# A nanobody against a bacterial DUF1330 protein

An aspartate with an arginine as its next neighbour sits on a strand of the target, a bacterial DUF1330 domain-containing protein. Around this charged pair lie short loops and a helix bearing a proline and a methionine. The binder is a 119-residue nanobody whose loops CDR1, CDR2 and CDR3 face this site. All structures and outcomes here are computed, with each effect judged by comparing modelled interfaces and none measured.

Target sequence: MAAYVIGIVRIRDPERYMQEYVPLSGPSVEQYGGRFLARGGAHEVLEGDLGADRVVIIEFDDVEAAQRWWSSPEYEAAKAKRRGASEANFFLVEGVSKLG

Starting nanobody: QVQLVESGGGLVQAGGSLRLSCAASGYTSGINIMGWYRQAPGKERELVAGINLGNGRTYYADSVKGRFTISRDNAKNTVYLQMNSLKPEDTAVYYCAALKDGYPISFYWGQGTQVTVSS

In silico complex, binder last:
Amino acid sequence: MAAYVIGIVRIRDPERYMQEYVPLSGPSVEQYGGRFLARGGAHEVLEGDLGADRVVIIEFDDVEAAQRWWSSPEYEAAKAKRRGASEANFFLVEGVSKLG
Amino acid sequence: QVQLVESGGGLVQAGGSLRLSCAASGYTSGINIMGWYRQAPGKERELVAGINLGNGRTYYADSVKGRFTISRDNAKNTVYLQMNSLKPEDTAVYYCAALKDGYPISFYWGQGTQVTVSS
């Protein structure tokens, strides 16, 4: 079953985020078989208070692939850069069967 | 392409106020954050303030909190920086900046406007 990594990002330094994090994170996702389904496109809060600047959704073939990416040396390097430029919540969600 | 044009800089006495403006033009669809950086002579450029154009979330460098206020006028594609209680250490070139989110993510700079605070 597909797995989804969801990032809710509040940017604190847009230049650092763009210059330091993005060049590392994008390639790391591709290297580990991830596919961006949303990458900072417009989002609308339909209910509640999200307080985000960017929403990211990444699809992986399964939970194990997502976990390999999350803990990979490539993404760990990117993650260090993200902490200097943003505040974020990331979580992993297992998808439903595609037979539906 | 996106063009950012700053205005409102100048010379002001310590304790005074200035309001900077930055108008965005060109292919502005997808800009989600606008803000201000500044660079004093001999120093690295530093973040001053930013605003999310969609939800209005703001953020400030510690050195300007309580004195500077960023705001937006989306109808004019413009952001403002109200600078109160100015100090000589606020003297710098102030640059408007924009993050255009999406694929690919892009970052744009204005030309800068000089702010000089005399004692």

Positions run sequentially along each chain, without antibody numbering. Each step makes swaps in the nanobody and is compared with the working design, the best so far.

## The helix and strands facing CDR3 and CDR2

Step 1. What does I to Q at position 105, in CDR3, do?

Prediction: The nanobody is predicted to bind more weakly. Like isoleucine, glutamine rests against target M18, and it adds a hydrogen bond to the backbone of target R39. However, binder D101 stops packing against target R54, which may outweigh the new bond. The starting design stays.

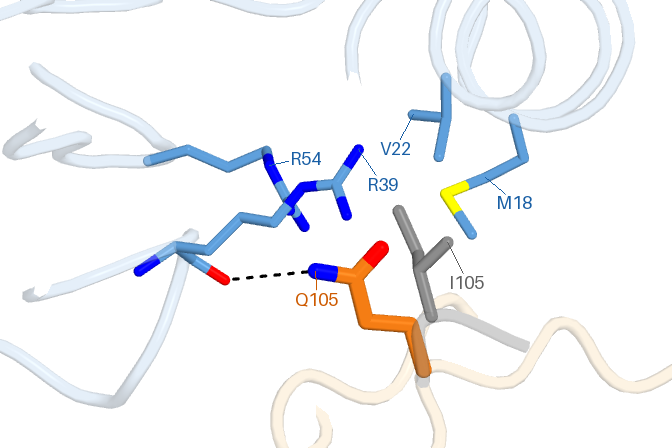
I to Q at position 105 near target M18, R39 and R54, with the old side chain gray, the new one orange and target residues blue. Each close-up shows one of several predicted models, with close polar atoms joined by dashes; the description keeps to bonds found in a majority of the models.

Step 2. What follows from I to L at position 33, R to L at position 57 and L to Y at position 99?

Prediction: Predicted affinity falls, and the swaps are dropped. In CDR2, binder R57 forms a salt bridge with target D53 and a hydrogen bond to the backbone of target I11. Leucine can make neither and keeps only the packing on target R10, a plausible cost. Binder L33 preserves the old contacts, while Y99 trades target M18 for I11.

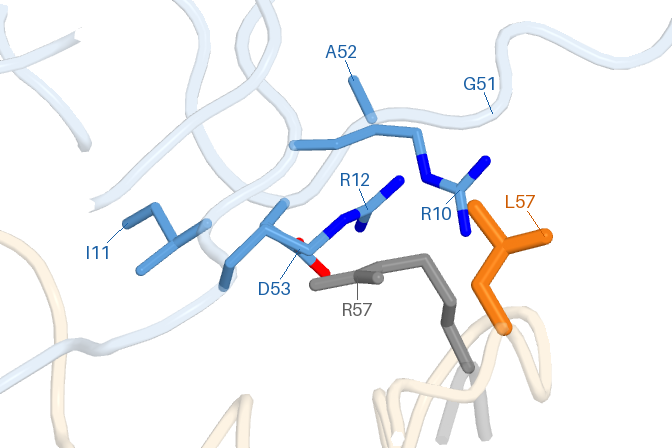
R to L at position 57, with target R10, I11, R12 and D53.

Step 3. How does CDR3 respond to L to M at position 99, K to Q at position 100 and I to Q at position 105?

Prediction: This version is predicted to bind much more tightly and becomes the working design. Flexible M99 keeps leucine's contacts with target P14 and M18 and also reaches I11. Binder Q100 only grazes target M18, while Q105 packs against M18 and R39 and hydrogen-bonds to R39. Since Q105 alone was unfavorable, the gain presumably needs one or both of its companions.

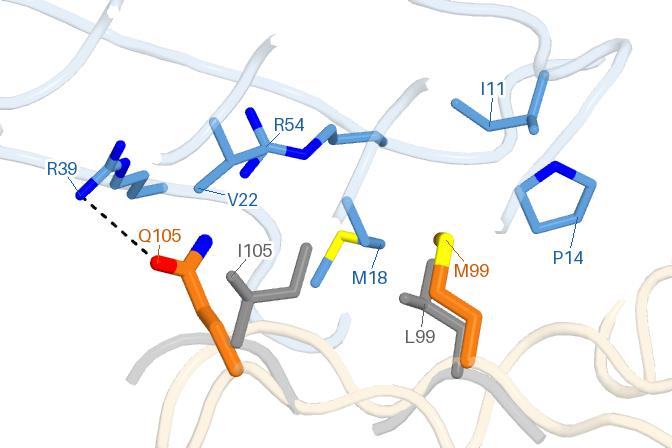
L to M at position 99 and I to Q at position 105, with target I11, P14, M18 and R39.

Step 4. What happens with Q to E at position 105?

Prediction: Predicted affinity drops sharply, so glutamine stays. Glutamate forms salt bridges with target R39 and R54, and binder R45 gains one with target E15. Yet the backbone hydrogen bond between binder G102 and target G40 disappears. The cost of stripping water from a charge, along with a shifted loop, may exceed what the bridges repay.

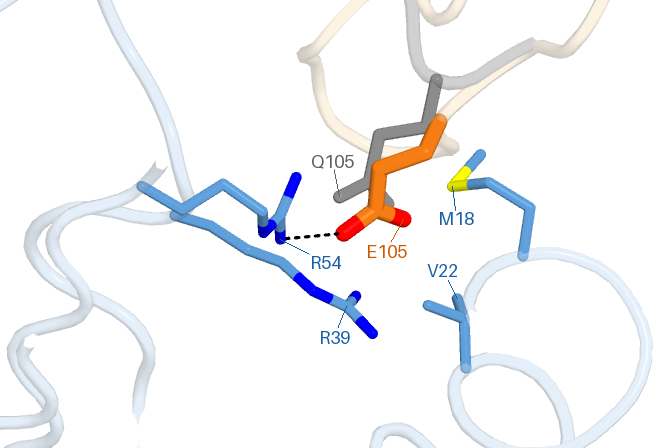
Q to E at position 105, with target M18, R39 and R54.

## Around target R12, D53 and R54

Step 5. What comes of N to L at position 52, Y to L at position 59 and S to T at position 106?

Prediction: The variant is predicted to bind far worse and is set aside. The model cannot place it reliably, so its contacts are unknown. Beforehand, binder N52 hydrogen-bonds to target D53, Y59 lies against target R12 and P14, and S106 skims target M18. Leucine cannot replace the asparagine's bond, one possible cause among these swaps.

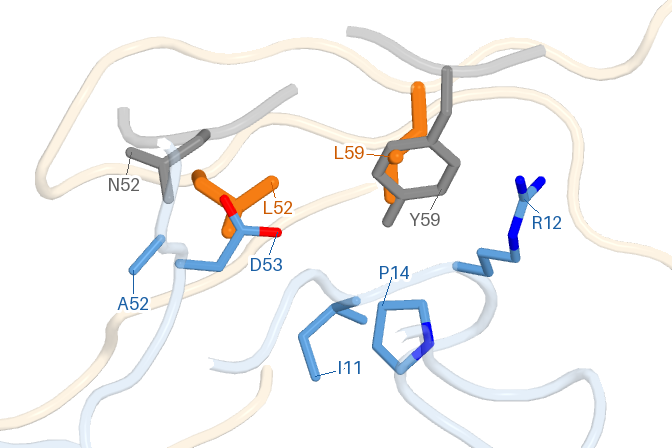
Y to L at position 59 and N to L at position 52, with target R12, P14 and D53.

Step 6. What is the effect of D to K at position 101, Q to T at position 105 and F to L at position 107?

Prediction: These swaps are predicted to diminish binding and are not kept. Binder D101 packs against target G40 and forms a salt bridge with R54. Lysine, probably repelled by that arginine, lies against target A42 instead. Binder T105 exchanges its hold on target R39 for a hydrogen bond to R54, while L107 retains target P14 and E15. Contacts also shift elsewhere, so the blame is hard to assign.

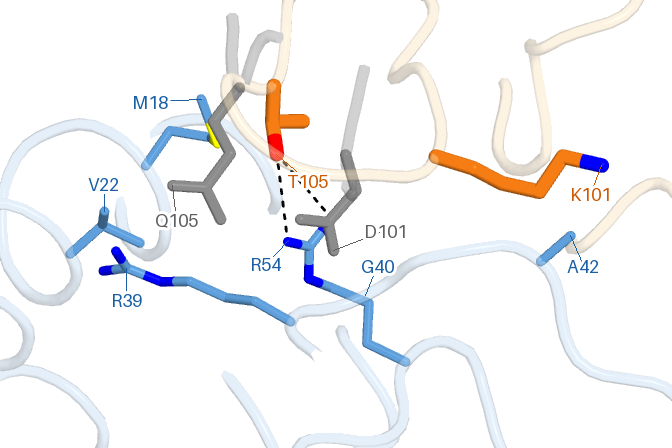
Q to T at position 105 and D to K at position 101, with target R39, G40, A42 and R54.

Step 7. How does Y to T at position 59, in CDR2, fare alone?

Prediction: Predicted affinity rises, and T59 joins the working design. Threonine still touches target R12 but gives up P14, which binder I33 now contacts. Binder R57 also no longer sits close to the like-charged target R12. The smaller side chain seems to let its neighbours settle more comfortably.

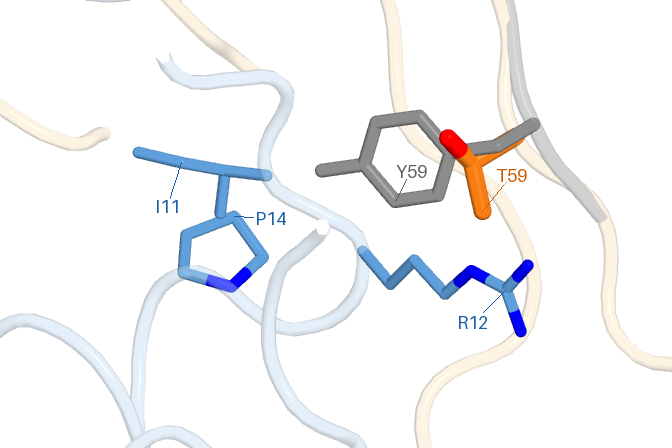
Y to T at position 59, with target I11, R12 and P14.

Step 8. What results from N to S at position 55, T to I at position 59 and D to A at position 101?

Prediction: The design is predicted to bind worse, and the swaps are discarded. Serine loses the hydrogen bond from binder N55 to the backbone of target A52, and alanine cannot form the salt bridge to target R54. Binder I59 gains target I11 as M99 loses it. The missing polar links are the likeliest explanation.

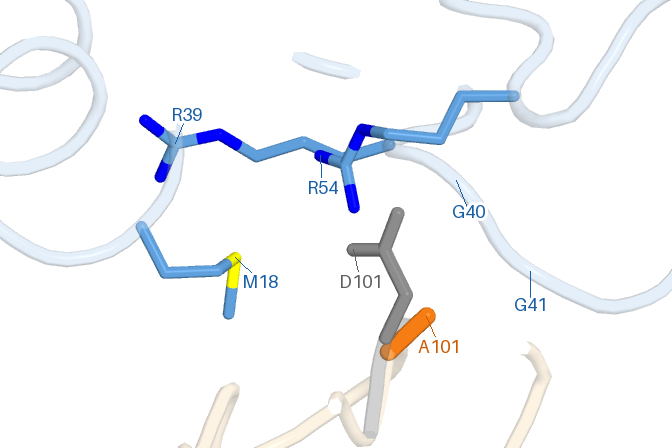
D to A at position 101, with target G40, G41 and R54.

## The surface from target P14 to D53

Step 9. Where do T to Y at position 59, Q to L at position 105 and S to G at position 106 lead?

Prediction: Predicted affinity is much lower, and the working design stands. Tyrosine reverses the changes of step 7, reclaiming target P14 from binder I33 and bringing binder R57 close to target R12 again. Binder L105 keeps target M18 but loses R39, and G106, like serine, scarcely meets M18. The changes at 59 and 105 may both contribute.

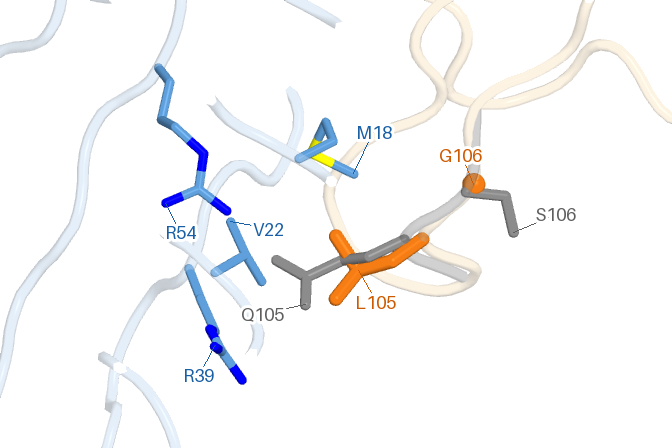
Q to L at position 105 and S to G at position 106, with target M18, V22 and R39.

Step 10. What about N to Q at position 52, D to I at position 101 and S to N at position 106?

Prediction: The nanobody is predicted to bind far more weakly, so none is adopted. Binder Q52 has asparagine's amide on a longer arm, yet misses the hydrogen bond to target D53. Binder I101 forfeits the salt bridge to target R54, and N106 remains marginal. Binder N55 and R57 also lose their bonds to the target backbone, suggesting that CDR2 has slipped.

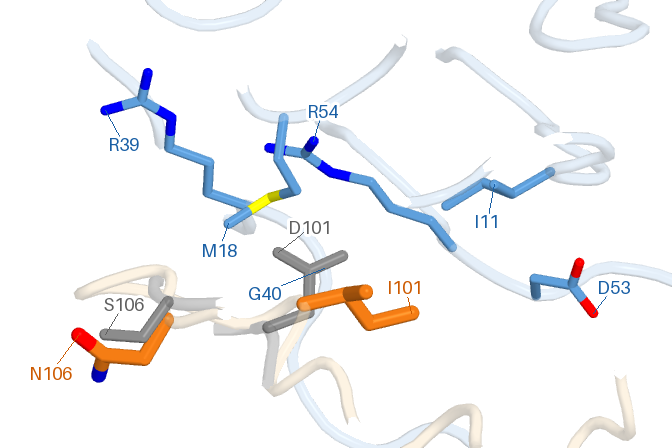
D to I at position 101 and S to N at position 106, with target M18, G40 and R54.

Step 11. What do I to T at position 33, N to D at position 52 and N to S at position 55 do together?

Prediction: Predicted affinity falls steeply, no dependable placement emerges, and the swaps are dropped. In the working design, binder I33 packs against target I11, P14 and D53, while N52 and N55 bond to target D53 and A52. Threonine offers less nonpolar surface, and aspartate would put a negative charge beside target D53. Either could be harmful.

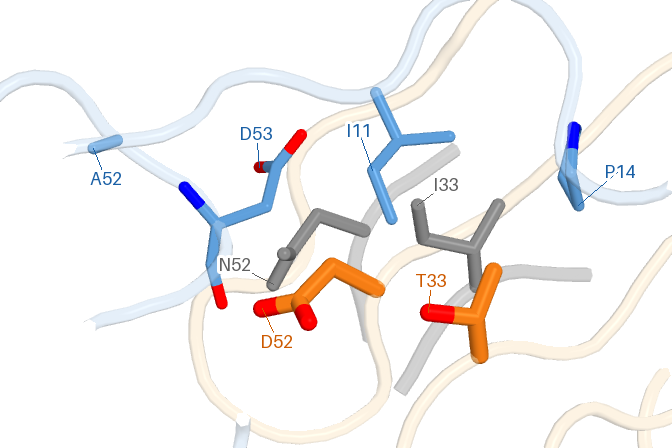
I to T at position 33 and N to D at position 52, with target I11, P14 and D53.

Step 12. How do Q to L at position 105, S to G at position 106 and F to L at position 107 fare?

Prediction: The combination is predicted to bind worse and is left behind. Binder L105 again loses target R39, and I33 loses target P14. Binder G106 changes little, while L107 keeps target P14 and E15 and adds M18. New contacts from binder L47 and Y60 to target D13 and R12 apparently fail to compensate.

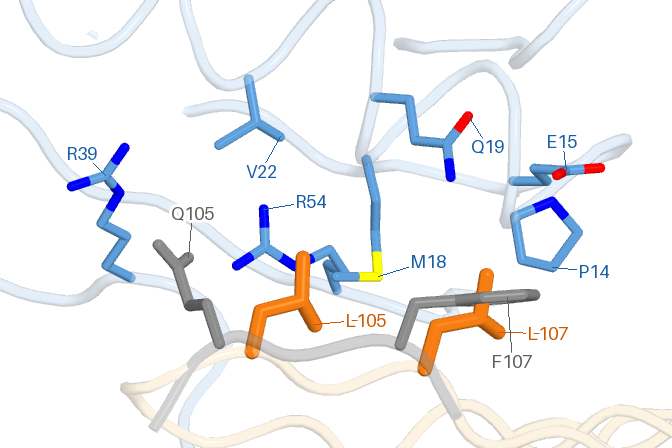
F to L at position 107 and Q to L at position 105, with target P14, E15, M18 and R39.

## CDR1 and the tip of CDR3

Step 13. What does T to I at position 28, in CDR1, change?

Prediction: Predicted affinity is about the same, and the working design keeps threonine. Neither side chain makes lasting contact with the target, which fits the lack of effect.

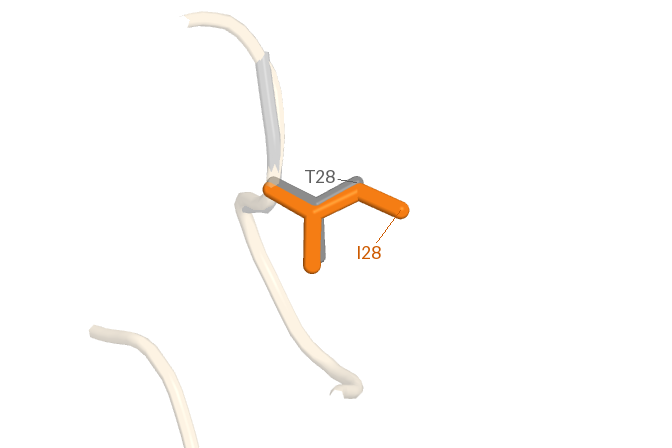
T to I at position 28, with no target residue near enough to draw.

Step 14. What follows from T to I at position 28, Y to E at position 103 and P to D at position 104?

Prediction: The set is predicted to boost binding, and all three swaps enter the working design. None of these positions holds a steady target contact before or after, but binder Q105 now reaches target V22. As I28 alone was neutral, the CDR3 pair is the likelier source. Replacing proline may relax the loop, or the acids may feel the target's arginines from a distance. The contacts do not settle it.

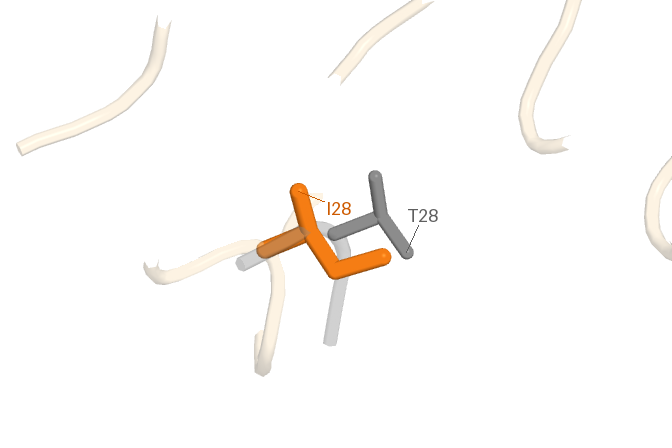
T to I at position 28, which lies too far from the target for any of its residues to appear.

Step 15. What is the effect of N to S at position 32, in CDR1?

Prediction: Binding is predicted to be essentially unchanged, and N32 stays. By now the asparagine only brushes target G40 and D53, so little is lost when serine makes no steady contact.

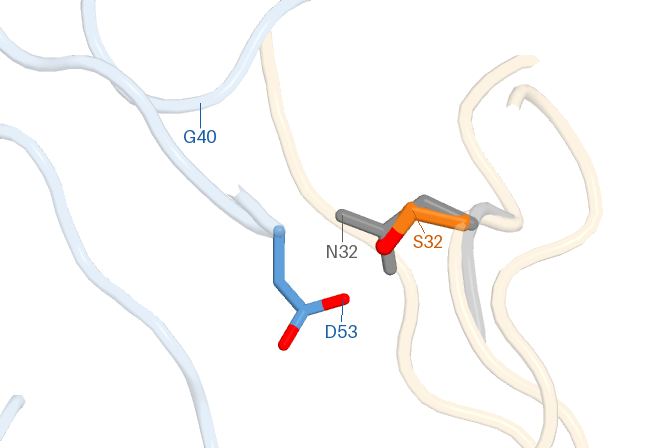
N to S at position 32, with target G40 and D53.

## Target I11, D53 and their surroundings

Step 16. What happens with N to E at position 52, D to W at position 101 and F to S at position 107?

Prediction: The variant is predicted to bind much more weakly and is rejected, with its position on the target uncertain. The swaps remove the partners of target D53 and R54 at binder positions 52 and 101, plus a ring that covers target P14, E15, M18 and Q19. Charge repulsion, crowding and lost packing are all plausible.

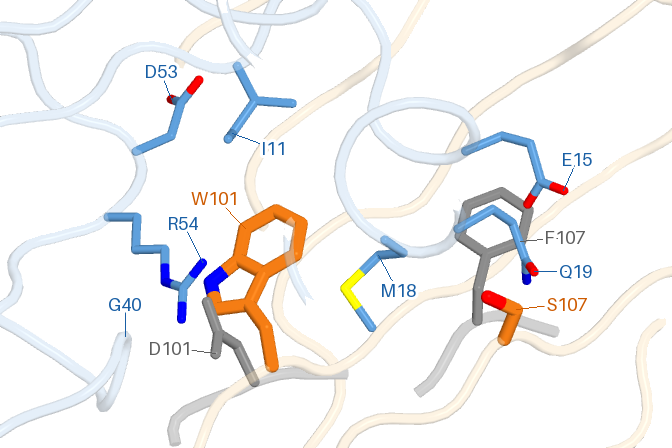
D to W at position 101 and F to S at position 107, with target E15, M18, Q19 and R54.

Step 17. What does I to P at position 33 do alone?

Prediction: Predicted affinity is far lower, so isoleucine remains. Proline keeps target P14 but loses I11 and D53, and binder N55 loses its bond to the backbone of target A52. The short ring probably fills this space poorly and may also distort the backbone.

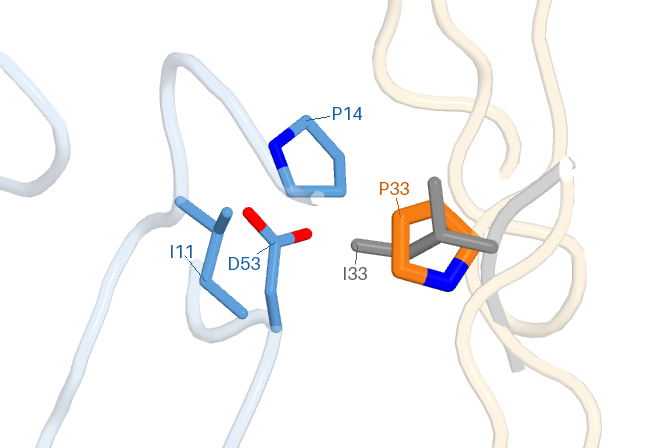
I to P at position 33, with target I11, P14 and D53.

Step 18. What comes of I to L at position 33, N to F at position 52 and R to K at position 57?

Prediction: These swaps are predicted to diminish binding and are not carried forward. Binder L33 touches only target P14, and F52 leans on target D53 without a hydrogen bond. Binder K57 preserves the salt bridge to D53 but loses target R10 and the I11 backbone, and sits near positive R12. Binder N55 and M99 lose contacts too. Keeping the charge pair alone seems insufficient.

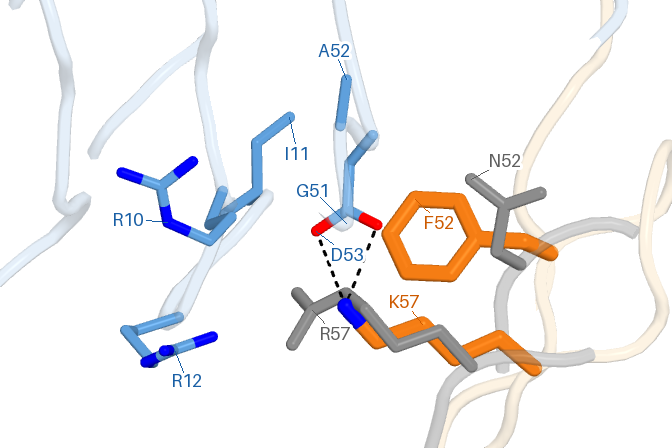
R to K at position 57 and N to F at position 52, with target R10, I11, R12 and D53.

## What this target wants from a binder

The best design is that of step 14, which carries I28, T59, M99, Q100, E103, D104 and Q105. It is predicted to bind far more tightly than the start, with a confidently modelled interface.

Final nanobody: QVQLVESGGGLVQAGGSLRLSCAASGYISGINIMGWYRQAPGKERELVAGINLGNGRTTYADSVKGRFTISRDNAKNTVYLQMNSLKPEDTAVYYCAAMQDGEDQSFYWGQGTQVTVSS

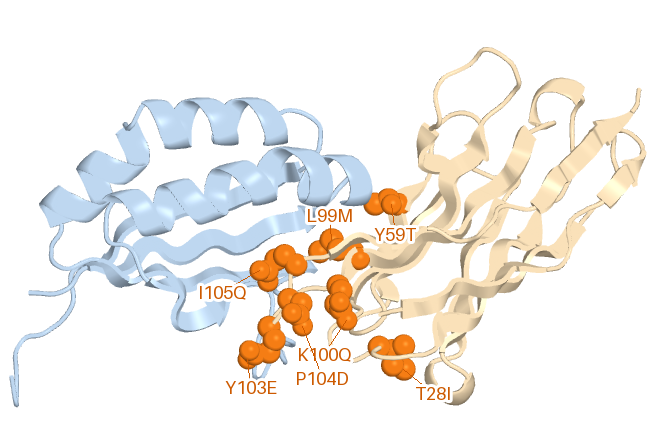
The whole final complex, with the target pale blue, the binder pale orange and the side chains that differ from the start as orange spheres.

The predictions favor polar partners for the target's charged pair: binder N52 and R57 for D53, and binder D101 for R54. Binder N55, R57 and G102 also bond to the target backbone. These residues were never swapped singly, so their individual worth is inferred.

Across target I11, P14 and M18, the predictions favor nonpolar packing from binder I33, M99 and F107, with framework Y37 and W109 meeting target E15. Position 59 does better with small threonine than with tyrosine. At 105, neutral glutamine suits target R39 when M99 and Q100 accompany it. Acids at 103 and 104 appear helpful, while the swaps at 28 and 32 matter little alone.

The clearest things to avoid are proline at 33 and glutamate at 105, despite its salt bridges. Every combination that replaces N52, R57 or D101 is also predicted to bind worse.